# Designing a nanobody against a Bacteroides glycoside hydrolase domain

The target is a glycoside hydrolase family 97 C-terminal domain-containing protein from Bacteroides thetaiotaomicron.

Target sequence: MQTLFWYDKPSFYNNEPEITFFENLPTVFDDSTVLLGEPGKQVFMARRKKDDWFVGGITNNNGSNEIITLNFLEPDKTYLAIVYTDDENERTSTHVKCSSFLTDSSQQMKFKLKPSGGVAIHFVPVMRGERIKYKKYKGQWL

Starting nanobody (both chains are numbered sequentially): QVQLVESGGGLVQAEGSLRLSCLVSGDVSSYIALGWYRQAPGKQREFVARIDDSGSIDYADSVRGRFTISKDNSKKTLYLQMGSLQPEDTAVYYCRLVNVGSYWGQGTQVTVSS

Folding the sequences together gives this model.
Amino acid sequence: MQTLFWYDKPSFYNNEPEITFFENLPTVFDDSTVLLGEPGKQVFMARRKKDDWFVGGITNNNGSNEIITLNFLEPDKTYLAIVYTDDENERTSTHVKCSSFLTDSSQQMKFKLKPSGGVAIHFVPVMRGERIKYKKYKGQWL
Amino acid sequence: QVQLVESGGGLVQAEGSLRLSCLVSGDVSSYIALGWYRQAPGKQREFVARIDDSGSIDYADSVRGRFTISKDNSKKTLYLQMGSLQPEDTAVYYCRLVNVGSYWGQGTQVTVSS
Repeated sequence: MQTLFWYDKPSFYNNEPEITFFENLPTVFDDSTVLLGEPGKQVFMARRKKDDWFVGGITNNNGSNEIITLNFLEPDKTYLAIVYTDDENERTSTHVKCSSFLTDSSQQMKFKLKPSGGVAIHFVPVMRGERIKYKKYKGQWL
Repeated sequence: QVQLVESGGGLVQAEGSLRLSCLVSGDVSSYIALGWYRQAPGKQREFVARIDDSGSIDYADSVRGRFTISKDNSKKTLYLQMGSLQPEDTAVYYCRLVNVGSYWGQGTQVTVSS
């Protein structure tokens, strides 16, 4: 599964935010789970290091609309989700859109994955007493 | 790789002052937030202060008015000026940077004696 994020993702091979994301991932995770996985269609994996969760997902050459459940997150905690998706409308050289939202384990996140597209998400726990000025995720397709 | 190194911790008497520094090294072209957090023995790590990429600052209620966060972009250093220190401020203080990843320093001990 780590090979899927590093070597098989089409946008990996230039100076893109996805490359920086993967270069800064922990080399050893404390937990791992499959969120979605249909052979030949898509796979989403969640991995934890300490209190942080990292999700990666990829779809096949047809693309797909995917919904992931966030029940791997600790109940009763708020997270900042830093989301990287493919977006051909972005003016960056990578065509990667970065969005940030507050979320929690009770929500579902929705992704419109382009053909051979992917998503990377870093879930950062909001600490005791911390107020973060991002909007809550409202269930919109990303 | 991004690295964070805290310094400036130590032993100080109640009502005293201390200035913490956090040197940010590595290739950091952008960030969402830089902040200070602390953890007393047997307690959860908690928020102290944060400055975001727009310059907006927030403090935990327990330190508001006593602590000041600031940064020096030319030195790539985040600061925490701590005044009117109390024994309850005793903790390991951590610097944090959030961007595509989340990076923590190794922490610096602050001990406030009565």

All structures, and all verdicts on whether binding strengthens, weakens or holds, are computed rather than measured.

## 1. Ala33→Leu

The binder's Ala33, in CDR1, makes no lasting contact with the target. With leucine here, predicted affinity increases. The longer side chain reaches the target's Leu80, probably burying hydrophobic surface that alanine leaves uncovered. Elsewhere, the binder's Glu46 meets target Arg128, and its Asp53 hydrogen-bonds to target Tyr134. This variant becomes the reference for comparison.

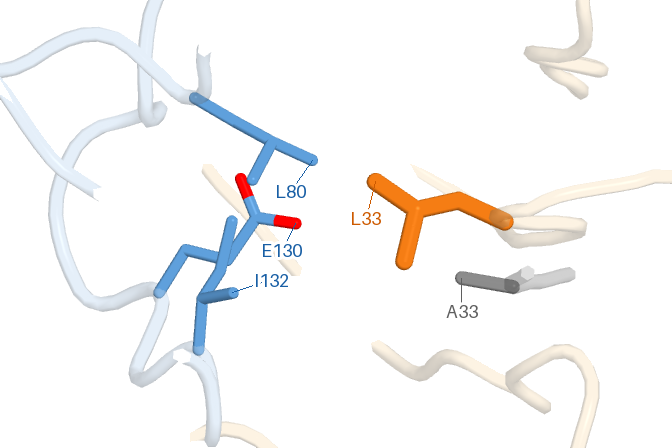
Ala33→Leu near target Leu80, Glu130 and Ile132, with the old side chain gray, the new one orange and target residues blue. These views use one predicted model apiece and draw its polar contacts as dashes; the description keeps to bonds found in a majority of the models.

## 2. Arg96→Lys

In CDR3, Arg96 forms a salt bridge with the target's Asp52. Predicted affinity decreases sharply, and no reliable bound arrangement emerges. Lysine keeps the charge, so arginine's reach and broad hydrogen-bonding head may be what matters. Arginine stays.

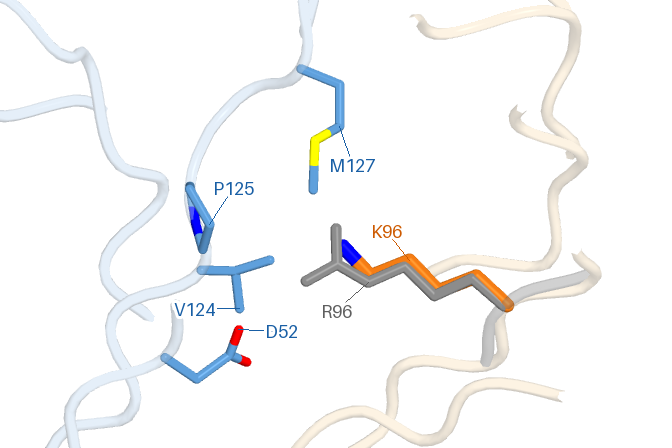
Arg96→Lys overlaid on the reference pose, near target Asp52, Val124 and Met127.

## 3. Asp53→Ala

Asp53 of CDR2 pairs with the target's Lys133 and hydrogen-bonds to its Tyr134. Predicted affinity is essentially unchanged. Alanine loses both contacts, but the binder repositions, bringing its Val24 against target Trp6 and its Lys71 into a salt bridge with target Asp8. These gains may offset the loss. The reference keeps aspartate.

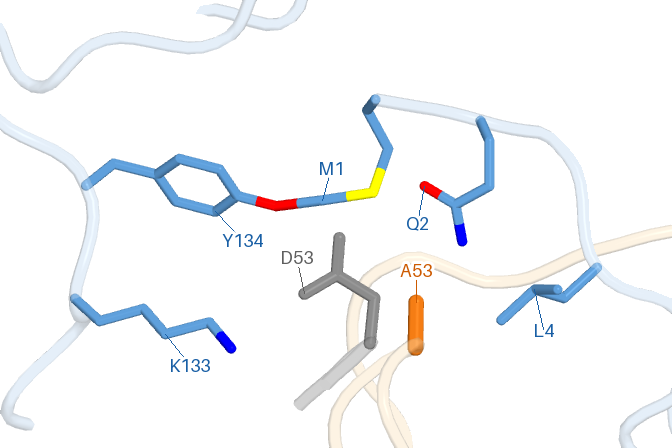
Asp53→Ala near target Lys133 and Tyr134.

## 4. Ser102→Thr

The CDR3 residue Ser102 hydrogen-bonds to the target's Asp52. The replacement brings a large increase in predicted affinity and is carried forward. Threonine bonds to both Asp52 and His122 of the target, perhaps because its methyl group steadies the hydroxyl. The binder's Asn99 also gains a backbone hydrogen bond to His122, and its Arg96 now pairs with target Glu130.

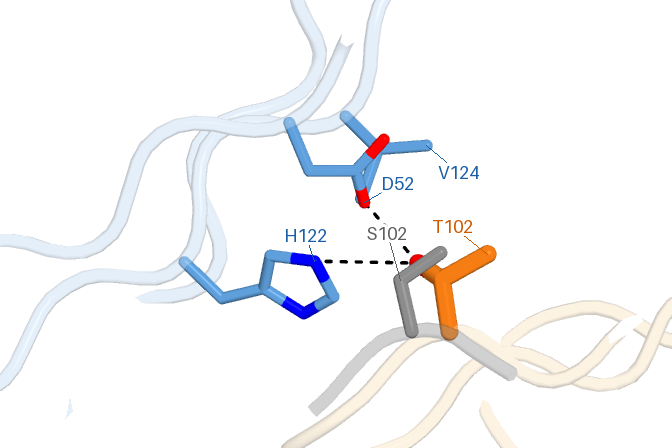
Ser102→Thr near target Asp52, His122 and Val124.

## 5. Tyr31→Phe and Gly101→Asp

Tyr31 in CDR1 has no stable partner, while Gly101 in CDR3 grazes the target's Phe54 and His122. Together, the replacements increase predicted affinity, and both enter the reference.

Phe31 only brushes target Trp6, whereas Asp101 rests against target Pro26 and forms a salt bridge with target Lys49. The binding position shifts, and the binder's Tyr103 loses its hydrogen bond to target Asn24. The new charge pair is a plausible contributor, but this variant cannot separate the two replacements.

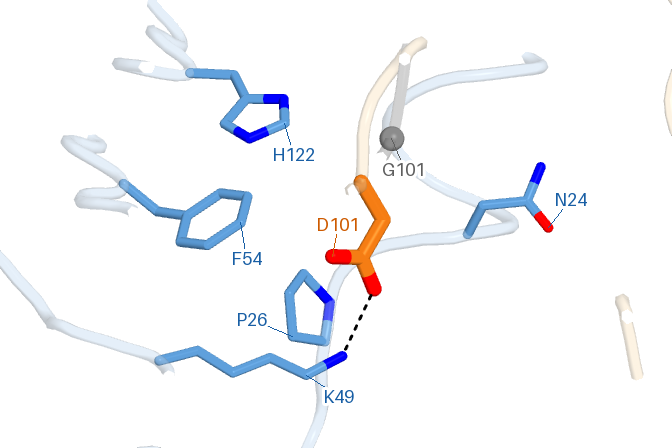
Gly101→Asp near target Pro26, Lys49 and Phe54.

## 6. Ile32→Glu

Ile32 of CDR1 lies against the target's Ile82 and Tyr134. Predicted affinity decreases, so isoleucine remains. Glutamate still touches Ile82 and makes hydrogen bonds to target Ser100 and Tyr134. These probably fail to repay the cost of drawing a charge out of water onto a largely hydrophobic patch.

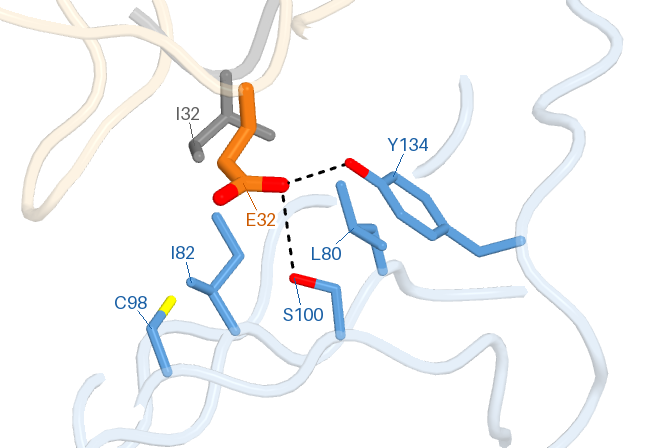
Ile32→Glu near target Ile82, Ser100 and Tyr134.

## 7. Asp53→Glu and Val98→Ile

The binder's Asp53 hydrogen-bonds to target Tyr134, and Val98 in CDR3 sits against target Val124. The pair decreases predicted affinity and is dropped. Glu53 loses the hydrogen bond and merely skims target Thr3 and Tyr134, while Ile98 keeps the Val124 contact. The lost bond or crowding by the larger isoleucine could be responsible.

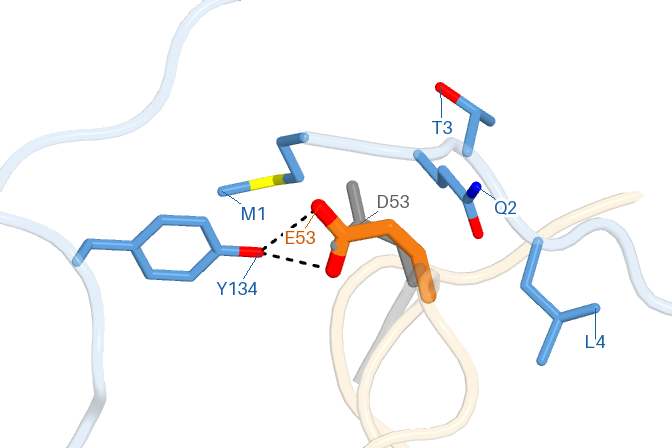
Asp53→Glu near target Thr3 and Tyr134.

## 8. Val98→Gln

Here the binder's Val98, the partner of target Val124, is replaced alone. A steep decrease in predicted affinity follows, and the complex cannot be modelled with confidence. Glutamine is longer and polar, and this site likely prefers a compact hydrophobic group. Valine is retained.

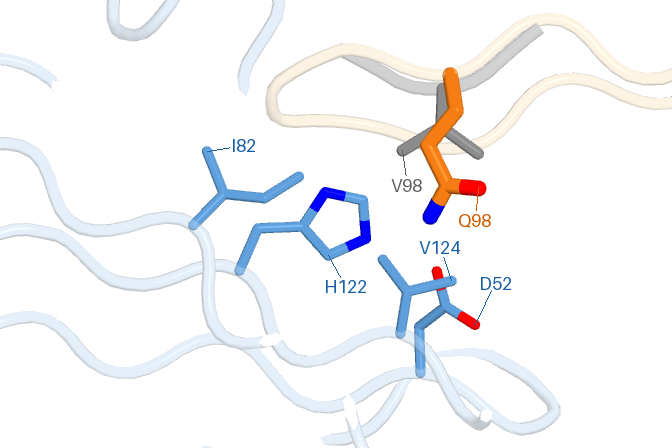
Val98→Gln overlaid on the reference pose, near target Ile82, His122 and Val124.

## 9. Asp53→Arg and Asn99→Gly

Binder Asp53 bonds to target Tyr134, and Asn99 in CDR3 makes a backbone hydrogen bond to target His122. Predicted affinity decreases, and the reference stands. Arg53 finds no lasting partner, while Gly99 preserves the backbone bond. The binder shifts, leaving its Asp101 near the like-charged target Asp52. That repulsion or a more flexible CDR3 may contribute, though neither replacement can be singled out.

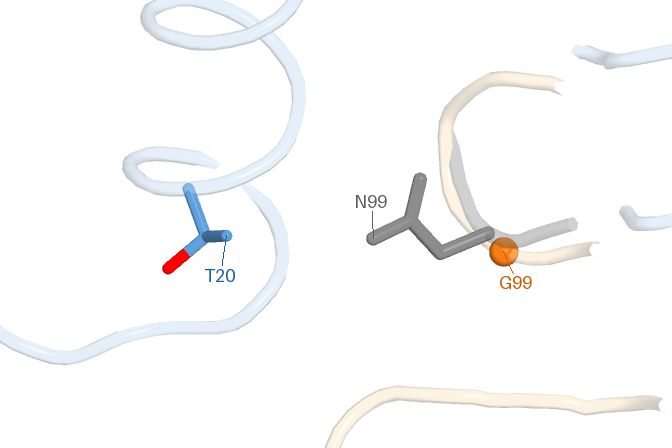
Asn99→Gly near target Thr20.

## 10. Val100→His

Val100 of CDR3 contacts the target's Phe21 and Tyr84, with a backbone hydrogen bond to its His122. Predicted affinity holds about level. Histidine gives up Phe21 but keeps the other two interactions, which may be the more important ones. The reference is unchanged.

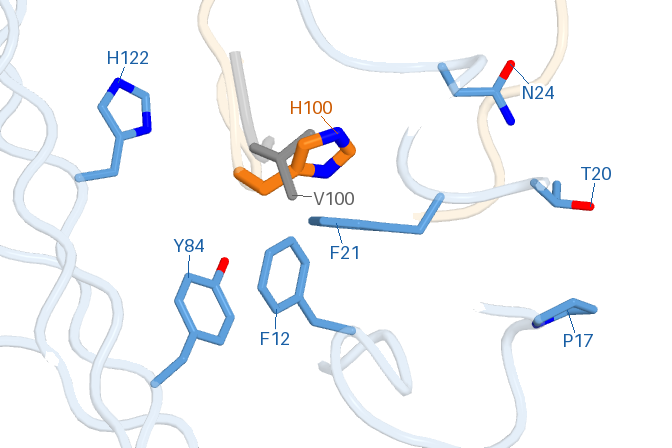
Val100→His near target Phe21, Tyr84 and His122.

## 11. Val100→Ile

The same binder valine, next to target Phe21, Tyr84 and His122, now grows by one carbon. There is no appreciable change in predicted affinity, and valine stays. Isoleucine trades Phe21 for target Asn24, still touches Tyr84, and makes backbone hydrogen bonds to Tyr84 and His122. The position appears tolerant, perhaps because its His122 bond needs no particular side chain.

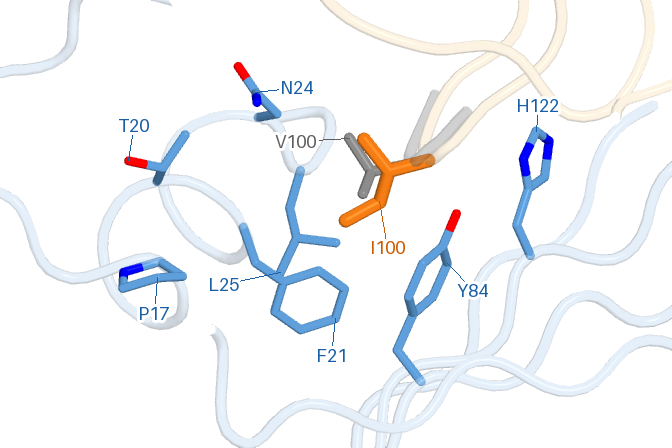
Val100→Ile near target Asn24, Tyr84 and His122.

## 12. Ser29→Phe

Ser29 in CDR1 lightly contacts the target's Phe5, Trp6, Tyr7 and Lys9. Predicted affinity stays much the same. Phe29 makes a main-chain hydrogen bond with Phe5, but its ring finds no firm packing, which may explain why the extra bulk adds little. Serine is kept.

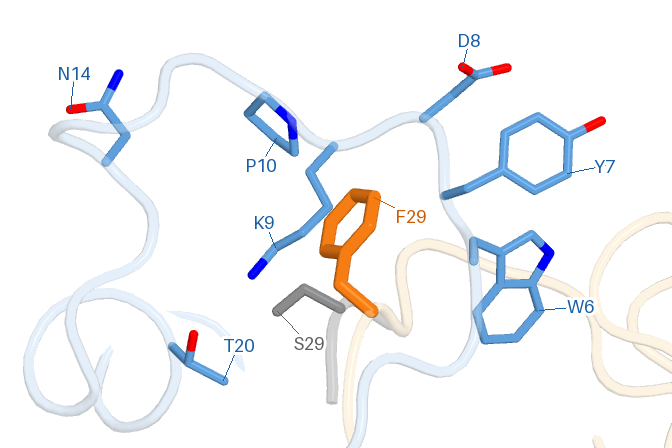
Ser29→Phe near target Trp6, Tyr7 and Lys9.

## 13. Asp53→Asn

This replacement removes the charge from binder Asp53, the hydrogen-bond partner of target Tyr134. It leaves predicted affinity about where it was and is not adopted. Asparagine makes only a glancing contact with Tyr134. As with alanine, the result suggests that this hydrogen bond is dispensable.

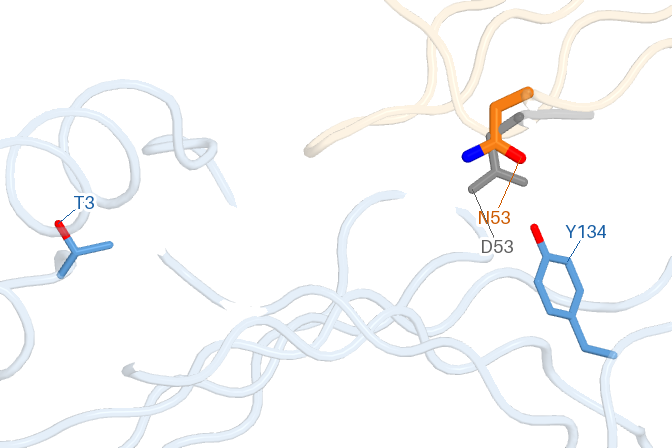
Asp53→Asn near target Thr3 and Tyr134.

## 14. Asp53→Asn and Thr102→Ser

Binder Asp53 bonds to target Tyr134, and binder Thr102 to target Asp52 and His122. With both replaced, predicted affinity decreases, so neither change is kept. Asn53 again just brushes Tyr134. Ser102 loses the His122 bond, and the binder's Arg96 returns from target Glu130 to Asp52. Because Asp53→Asn alone is neutral, the serine is the likely cause, consistent with variant 4.

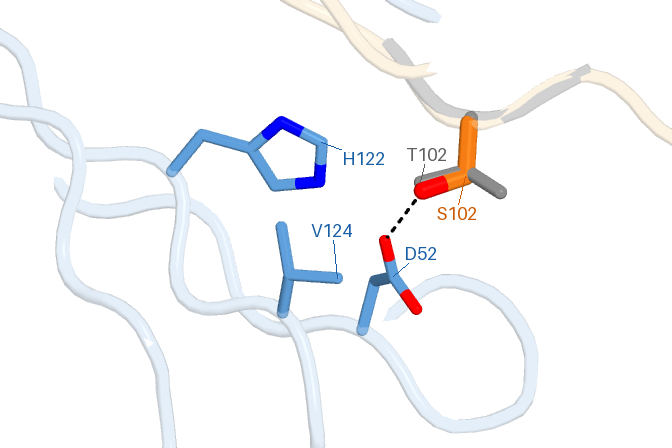
Thr102→Ser near target Asp52, His122 and Val124.

## 15. Asp101→Ile

The binder's Asp101 touches target Pro26 and pairs with target Lys49. Isoleucine decreases predicted affinity, and aspartate remains. Ile101 settles against target Asn24 and Phe54. Elsewhere, binder Ser30 and Tyr103 hydrogen-bond to target Gln2 and Asn24 respectively, and binder Lys71 meets target Phe5. The lost salt bridge apparently outweighs all these gains.

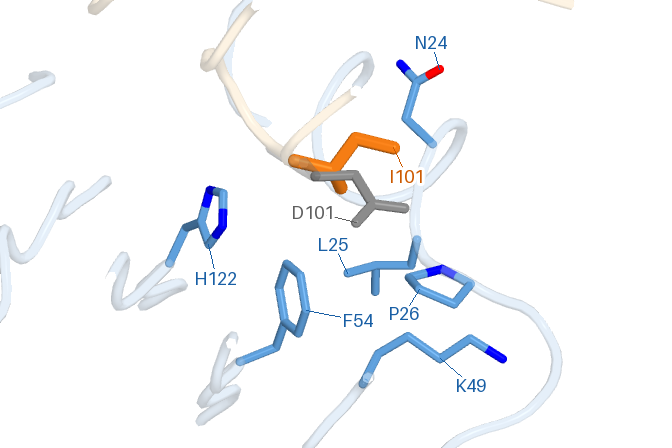
Asp101→Ile near target Asn24, Lys49 and Phe54.

## 16. Val28→Ile and Asn99→Gly

Val28 in CDR1 grazes the target's Trp6 and Tyr7, and binder Asn99 makes its backbone bond to target His122. Predicted affinity decreases, and the pair is set aside. Ile28 has no lasting contact, Gly99 keeps the bond, and the binder shifts, its Arg50 now resting against target Glu130. These contacts do not explain the decrease. Glycine's flexibility is a suspect, since variant 9 shares it, but Asn99→Gly is never tested alone.

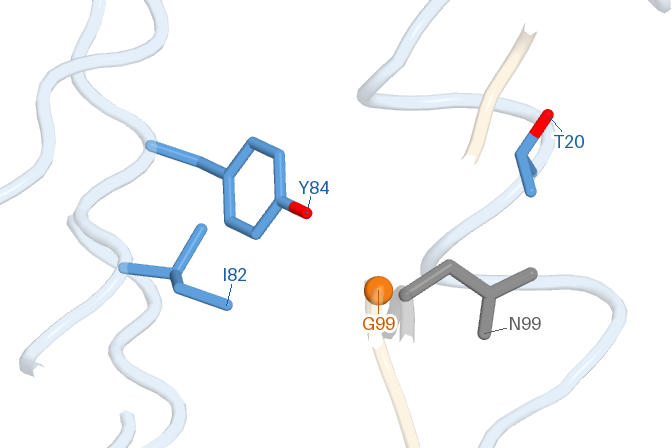
Asn99→Gly near target Thr20, Ile82 and Tyr84.

## What this target wants from a binder

The best design is variant 5, carrying Tyr31→Phe, Ala33→Leu, Gly101→Asp and Ser102→Thr. Its interface is modelled with confidence, and its predicted affinity is far above that of the starting nanobody.

Final sequence: QVQLVESGGGLVQAEGSLRLSCLVSGDVSSFILLGWYRQAPGKQREFVARIDDSGSIDYADSVRGRFTISKDNSKKTLYLQMGSLQPEDTAVYYCRLVNVDTYWGQGTQVTVSS

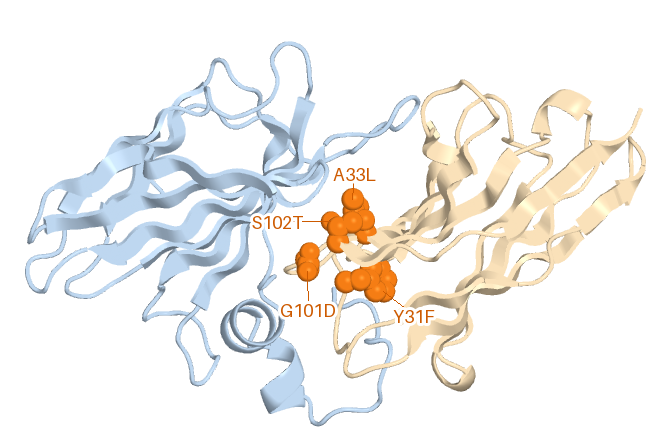
The final complex, with the target pale blue, the binder pale orange and side chains that differ from the start as orange spheres.

The predictions favor hydrophobic side chains against the target's strands: binder Ile32 on Ile82, Leu33 on Leu80 and a compact Val98 on Val124. In the polar contacts of CDR3, they favor arginine at 96 for target Glu130, aspartate at 101 for target Lys49, and threonine at 102 for target Asp52 and His122.

Binder residues 99 and 100 hold His122 through backbone bonds. Tyr37, Phe47, Arg50, Asp58 and Trp104 of the binder grip the target loop from Met127 to Arg131, although their importance is untested. Binder positions 29, 53 and 100 accept the single replacements tried, without predicted gain.

The predictions argue against a negative charge at binder position 32, lysine at 96, glutamine at 98, isoleucine at 101, serine at 102 and, less certainly, glycine at 99.